Designing a nanobody against limonene-1,2-epoxide hydrolase

Target sequence: MTNIPAVRAFCEAWTSRDAEKIAALMTEDCFYHNVPMEPVVGRPAITQFIRGFLGDAQTVDFEILSIAEAEDGTVLTERVDHFDYGGRRVALPVMGSFKLKDGLVARWLDYFDMAPFAGAAAE

Starting nanobody, numbered sequentially along the chain: QVQLQESGGGLVQAGGSLRVSCAASGRGFGGYNMAWFRQAPGKEREFLAAMNIFGVSEYGDSVRGRFTISRDYAKNSVDLQLDGLRPEDTAVYYCAASRNLRLSTDESEFDYWGQGTQVTVSS

Predicted complex (target, then binder):
Amino acid sequence: MTNIPAVRAFCEAWTSRDAEKIAALMTEDCFYHNVPMEPVVGRPAITQFIRGFLGDAQTVDFEILSIAEAEDGTVLTERVDHFDYGGRRVALPVMGSFKLKDGLVARWLDYFDMAPFAGAAAE
Amino acid sequence: QVQLQESGGGLVQAGGSLRVSCAASGRGFGGYNMAWFRQAPGKEREFLAAMNIFGVSEYGDSVRGRFTISRDYAKNSVDLQLDGLRPEDTAVYYCAASRNLRLSTDESEFDYWGQGTQVTVSS
Repeated sequence: MTNIPAVRAFCEAWTSRDAEKIAALMTEDCFYHNVPMEPVVGRPAITQFIRGFLGDAQTVDFEILSIAEAEDGTVLTERVDHFDYGGRRVALPVMGSFKLKDGLVARWLDYFDMAPFAGAAAE
Repeated sequence: QVQLQESGGGLVQAGGSLRVSCAASGRGFGGYNMAWFRQAPGKEREFLAAMNIFGVSEYGDSVRGRFTISRDYAKNSVDLQLDGLRPEDTAVYYCAASRNLRLSTDESEFDYWGQGTQVTVSS
């Protein structure tokens, strides 16, 4: 099993909140898909997406609950992704799928339920 | 706190298109639900479209299929593309931001408002 350490390092890089540092761990033509949303392709576009999404977040923590590597080298993660936007906290349960090329993330899919954030009800 | 500035309003013929933009101050609009409303003279403010921090969007019934909300991460803006414009779309268009993490279509849930941009549709 050779890809798990790279995916752990990728998730840990999000703690830096540095979009360029995160994107440097991805291939130039990386396919990044938050599955409920439109995909983002290529390191320049992904960097801009990450920068905008992070915004003024004070902390980011991708908490890995379980991680496994399939026979073809695909890494699967069960995570809770934590974001703190000035005391407004998000804890998002996510299932992730990572394909790597030469130690870099080449395809990243995140599956999550957006229903808790849809609708008009206040939390 | 965020400050919002609308732009892109103007005069357009019926059947035409226009794009209005909402620029957000600071590091970006991460952590905010963003929305567009409009108000014609003598009418109540009307919800048009909203997009949460994960990119889930919702549209008012009168504009669904004609208007499209999007985020432009390079410009740090939230845009509303207005297609198939009709004279009854004439109004002041307002951008709004909510600290509520759930998507909301109710104007009372929005904490920050722009000054508005006029859109006028001639017959």

All structures and effects on binding here are computed predictions, not measurements.

1. Does G55E raise predicted binding? It does. In the binder's CDR2, G55 only grazes target M114, whereas glutamate reaches target M37, and binder I53 gains contact with target F53. The longer side chain probably helps by adding packing. This mutant becomes the current lead.

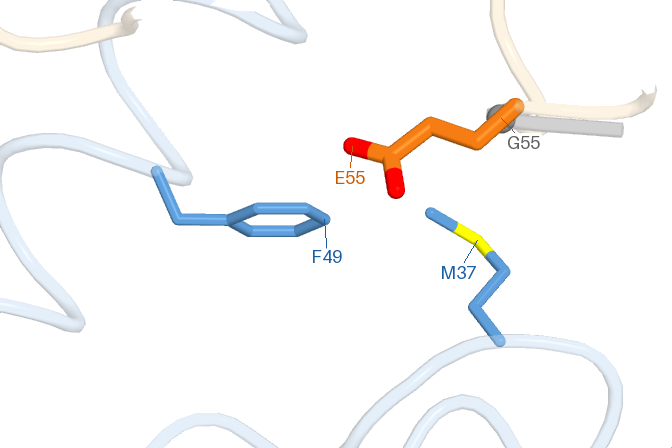
G55E beside target M37 and F49, with the old side chain gray, the new one orange and target residues blue. Dashes in these pictures mark polar contacts in a single prediction; only those that persist from model to model count as bonds in the text.

2. Does G30V/E109K make the nanobody a weaker binder? Yes, far weaker in the prediction. G30 in CDR1 lies lightly against target G52, F53, G55, D56 and Y85, while E109 in CDR3 has no steady contact. The mutant has no reliable pose, so neither replacement can be singled out, and both are dropped.

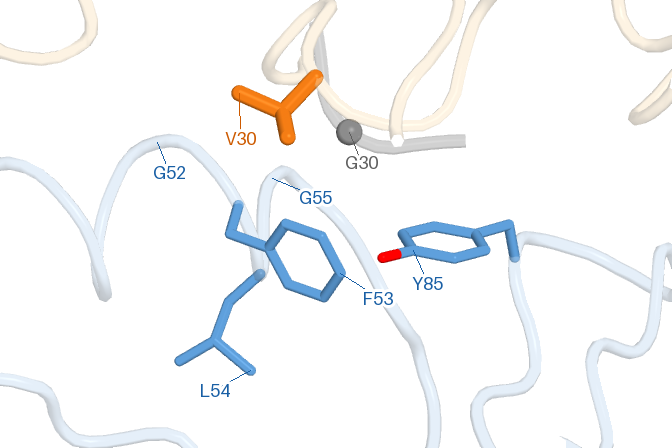
G30V laid onto the earlier design's pose, near target G52, F53 and Y85.

3. Is N52F/R102N worse at binding than the current lead? Yes, it is predicted to be much worse. Binder N52 in CDR2 hydrogen-bonds to the backbone of target F117, and R102 in CDR3 to that of P116 and A118. The mutant cannot be placed with confidence. Added bulk at 52 or lost reach at 102 could be responsible.

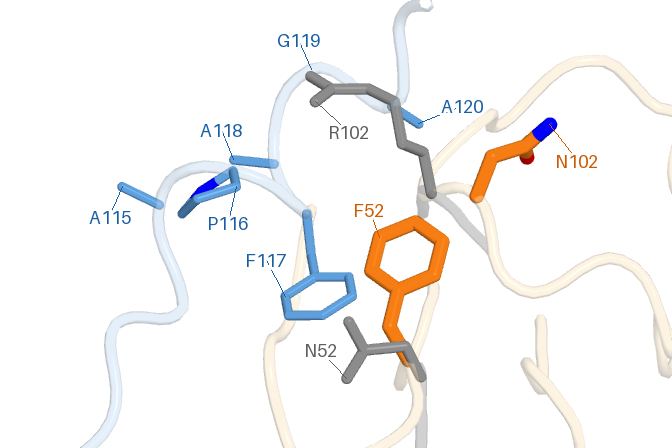
N52F/R102N beside target residues A115 to A120.

4. Is N52A a gain or a loss for binding? Seemingly a gain, as modelled. Alanine gives up the hydrogen bond and only brushes target F117, but binder I53 and V56 now pack against that ring, and binder F54 meets target M37. A small side chain may let CDR2 settle closer. N52A joins the current lead.

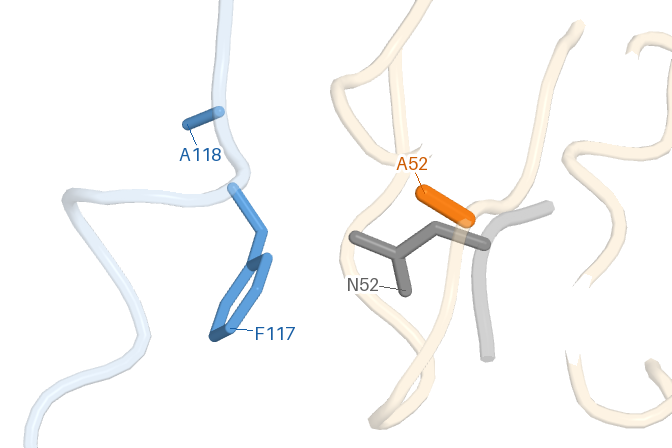
N52A beside target F117 and A118.

5. What does G30V/N33S do to the interaction? It is predicted to tighten it. In CDR1, G30 loses its backbone hydrogen bond to target G52, but valine packs on target F53, and the backbones of binder 30 and 31 bond to target D56. Binder Y32 replaces R99 against target R88. Position 33 has no steady contact before or after, so valine is the likelier contributor, though it is not isolated. Both replacements are kept, and mutant 2 shows that valine guarantees nothing in another setting.

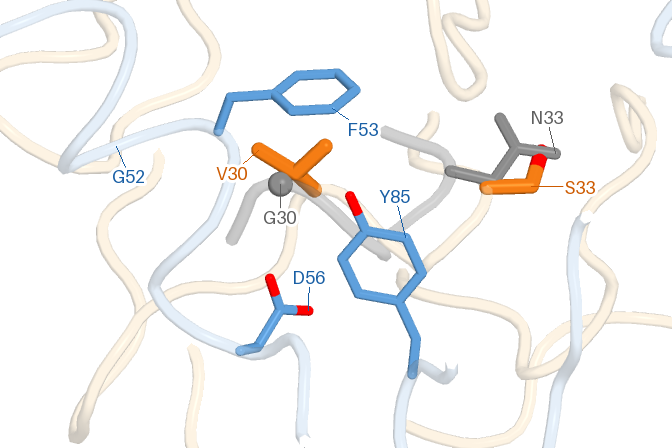
G30V/N33S near target G52, F53, D56 and Y85.

6. Does V56R/R99E raise predicted binding? It doesn't; it lowers it sharply. Binder V56 in CDR2 sits on target M114, F117 and A118, and arginine loses F117. In CDR3, E99 packs on target R88, which R99 only skims, but CDR1's bonds to target D56 disappear. A charge on the hydrophobic patch is a plausible cause, though the two replacements are not separated.

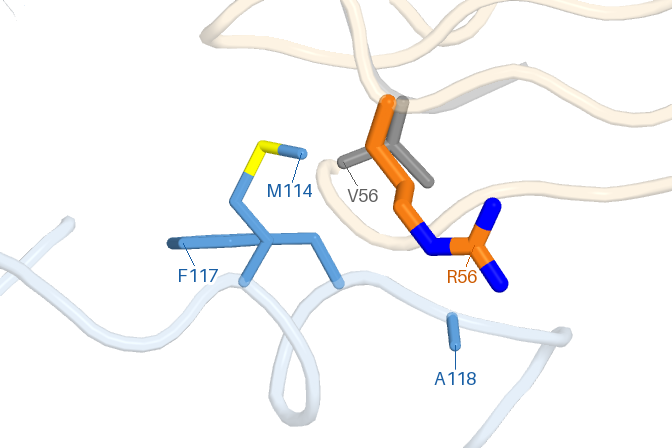
V56R against target M114, F117 and A118.

7. Does G31S/F54I weaken the binder? Yes, the model makes it far weaker. S31 adds a side-chain hydrogen bond to target R88 and packs on Y85, but loses glycine's backbone bond to target D56. Binder F54 in CDR2 fills a pocket of target M37, F53, L92, F112, M114 and F117, where isoleucine misses M37 and L92. An underfilled pocket may outweigh the new bond, although either replacement could contribute.

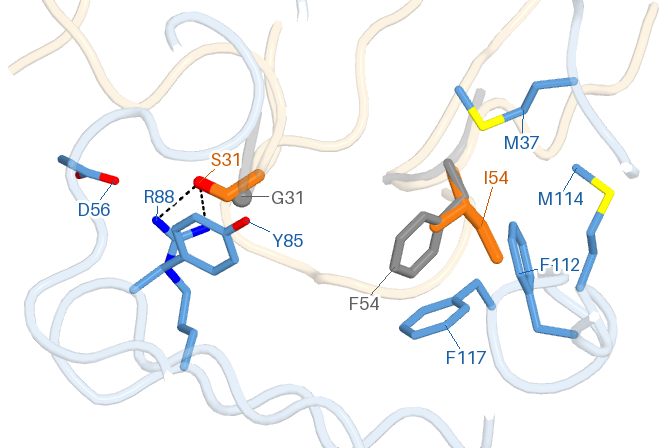
G31S/F54I among target M37, D56, Y85, R88, F112, M114 and F117.

8. Is V30G/S33T worse at binding than the current lead? Yes, it is predicted to be worse. Glycine gives up valine's packing on target F53, and both CDR1 backbone bonds to target D56 go. T33, like serine, makes no steady contact. This again suggests that valine helps, without isolating it.

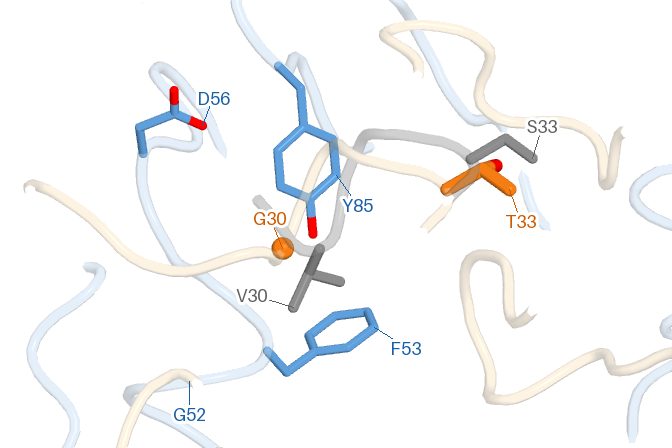
V30G/S33T near target G52, F53, D56 and Y85.

9. Is R99K a gain or a loss? Seemingly neither; predicted binding is a wash. Both positive side chains only skim target R88, so little depends on the exchange. Binder V30's bond to target D56 lapses at no clear cost, and R99 stays.

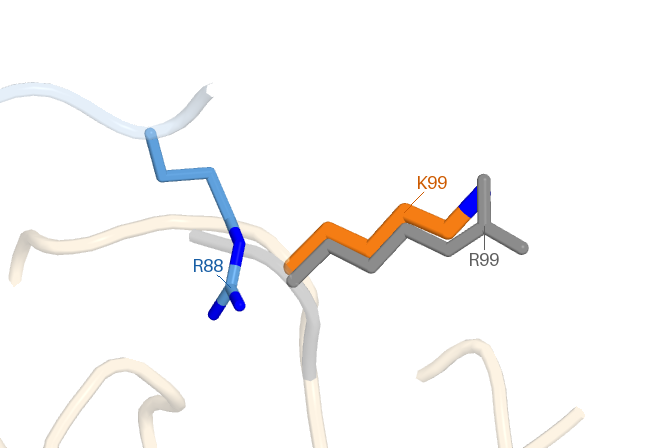
R99K beside target R88.

10. What does V56D do to the interaction? It loosens it greatly in the model, leaving no reliable pose. Valine's partners, target M114, F117 and A118, are all nonpolar. Burying a carboxylate among them would cost its hydration with little in return, which fits the arginine result in mutant 6.

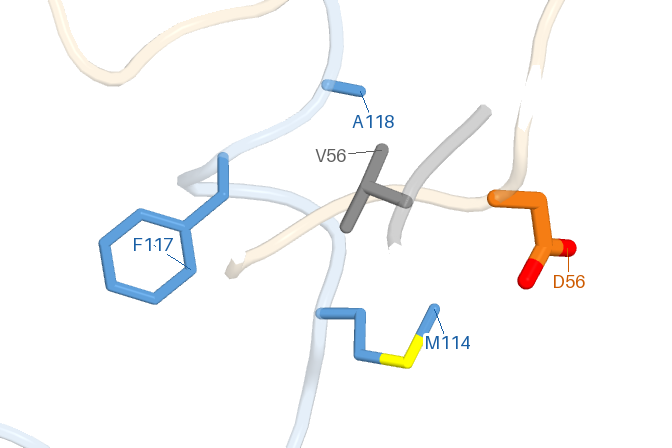
V56D laid onto the earlier design's pose, beside target M114, F117 and A118.

11. Does R27W raise predicted binding? It doesn't; it lowers it. R27 in CDR1 packs on target G55 and hydrogen-bonds to its backbone, despite the like charge of target R17 nearby. Tryptophan only grazes target D56, and binder F54 loses target M37 and M114. Arginine's grip appears to be worth more than relief from repulsion.

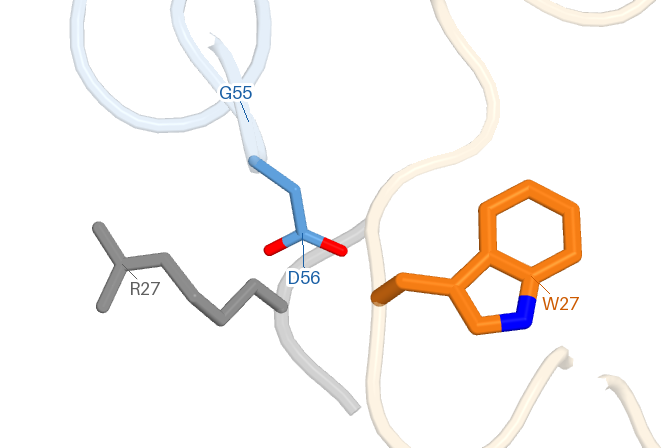
R27W beside target G55 and D56.

12. Does G31I/F54V make a weaker binder? Yes, a far weaker one is predicted, with no trustworthy pose. Binder G31 bonds through its backbone to target D56 and R88, and F54 fills the hydrophobic pocket. Isoleucine may crowd the first site and valine may underfill the second, but this pair cannot tell us which matters.

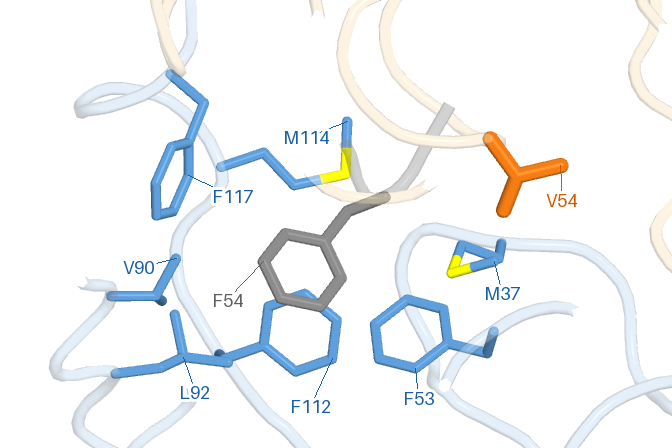
F54V laid onto the earlier design's pose, among target M37, F53, V90, L92, F112, M114 and F117.

13. Is Y32N worse at binding than the current lead? No, it is about equivalent in the prediction. This CDR1 position trades packing on target R88 for a hydrogen bond to it. Binder R27 gains contact with target D56, while positions 30 and 31 lose their bonds to it. These shifts seem to balance, and Y32 stays.

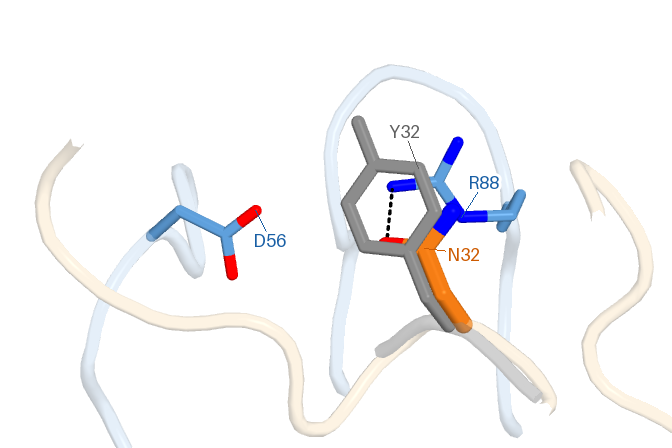
Y32N beside target D56 and R88.

14. Is F54V alone a gain or a loss? Seemingly a large loss of predicted binding. Valine still touches target F112, M114 and F117 but loses M37, F53 and L92, and binder I53 also parts from target F53. Shrinking this side chain is enough to do the damage, supporting the underfilled-pocket explanation for mutants 7 and 12.

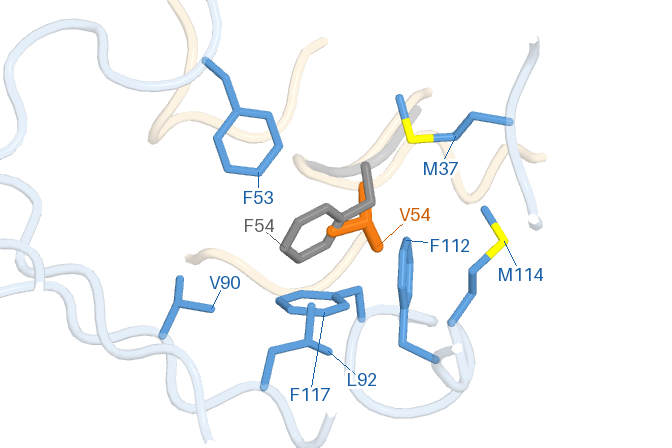
F54V among target M37, F53, V90, L92, F112, M114 and F117.

15. What does V56L do to the interaction? It is predicted to loosen it. Leucine touches the same target M114, F117 and A118, so its own contacts do not explain the drop. Binder I53 loses target Y85 and CDR1 loses its bonds to target D56, perhaps because the extra bulk shifts the binder.

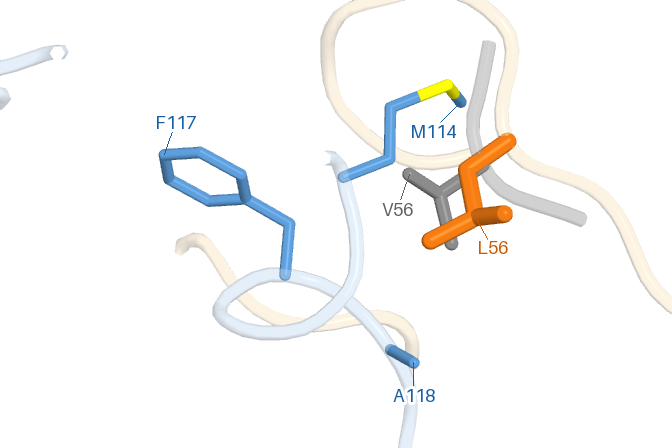
V56L against target M114, F117 and A118.

16. Does F54Y raise predicted binding? It doesn't; binding is about flat. Tyrosine keeps every pocket contact except target M114, suggesting that the aromatic ring is what counts. Binder R27 and R102 gain packing on target D56 and A118 respectively, while CDR1's backbone bonds to D56 lapse. F54 stays.

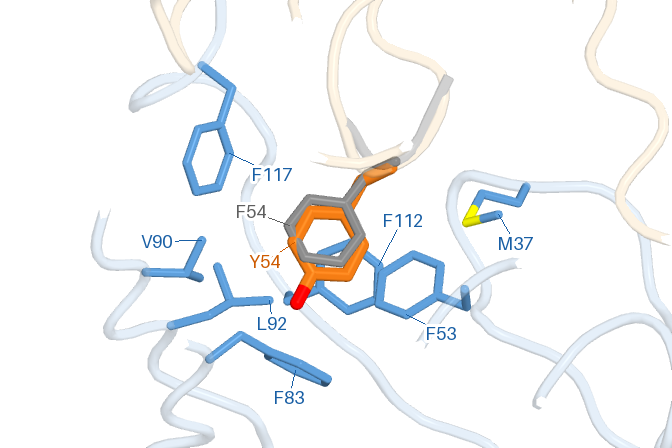
F54Y among target M37, F53, F83, V90, L92, F112 and F117.

The best design is mutant 5, which carries G30V/N33S/N52A/G55E. It has a confidently modelled interface and is predicted to bind far better than the starting nanobody.

Final sequence: QVQLQESGGGLVQAGGSLRVSCAASGRGFVGYSMAWFRQAPGKEREFLAAMAIFEVSEYGDSVRGRFTISRDYAKNSVDLQLDGLRPEDTAVYYCAASRNLRLSTDESEFDYWGQGTQVTVSS

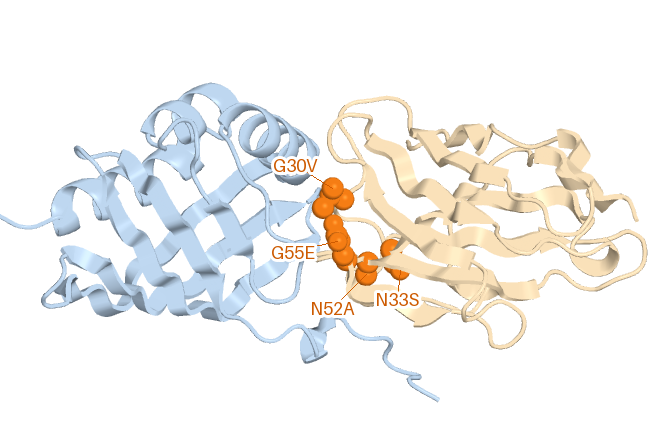
The final complex, with the target pale blue, the binder pale orange and side chains that differ from the start as orange spheres.

For this target, the predictions favor a hydrophobic core built on the binder's CDR2. Position 54 needs an aromatic ring, phenylalanine or tyrosine, in the pocket around target M37, F53, L92, F112 and F117. Beside it, they favor a compact valine at binder 56, a small alanine at 52 and glutamate at 55 reaching target M37.

In CDR1, they favor R27 against target G55 and, less certainly, V30 on target F53. Binder 32 can meet target R88 with either tyrosine or asparagine, and 99 accepts arginine or lysine. Binder I53, Y73, A74 and L101 to L103 also touch the target, but none is tested alone.

The predictions argue against a smaller aliphatic residue at binder 54, charge or extra bulk at 56, and tryptophan at 27. They also caution against prizing every hydrogen bond: N52A improves predicted binding while losing one, and CDR1's bonds to target D56 can lapse with little change.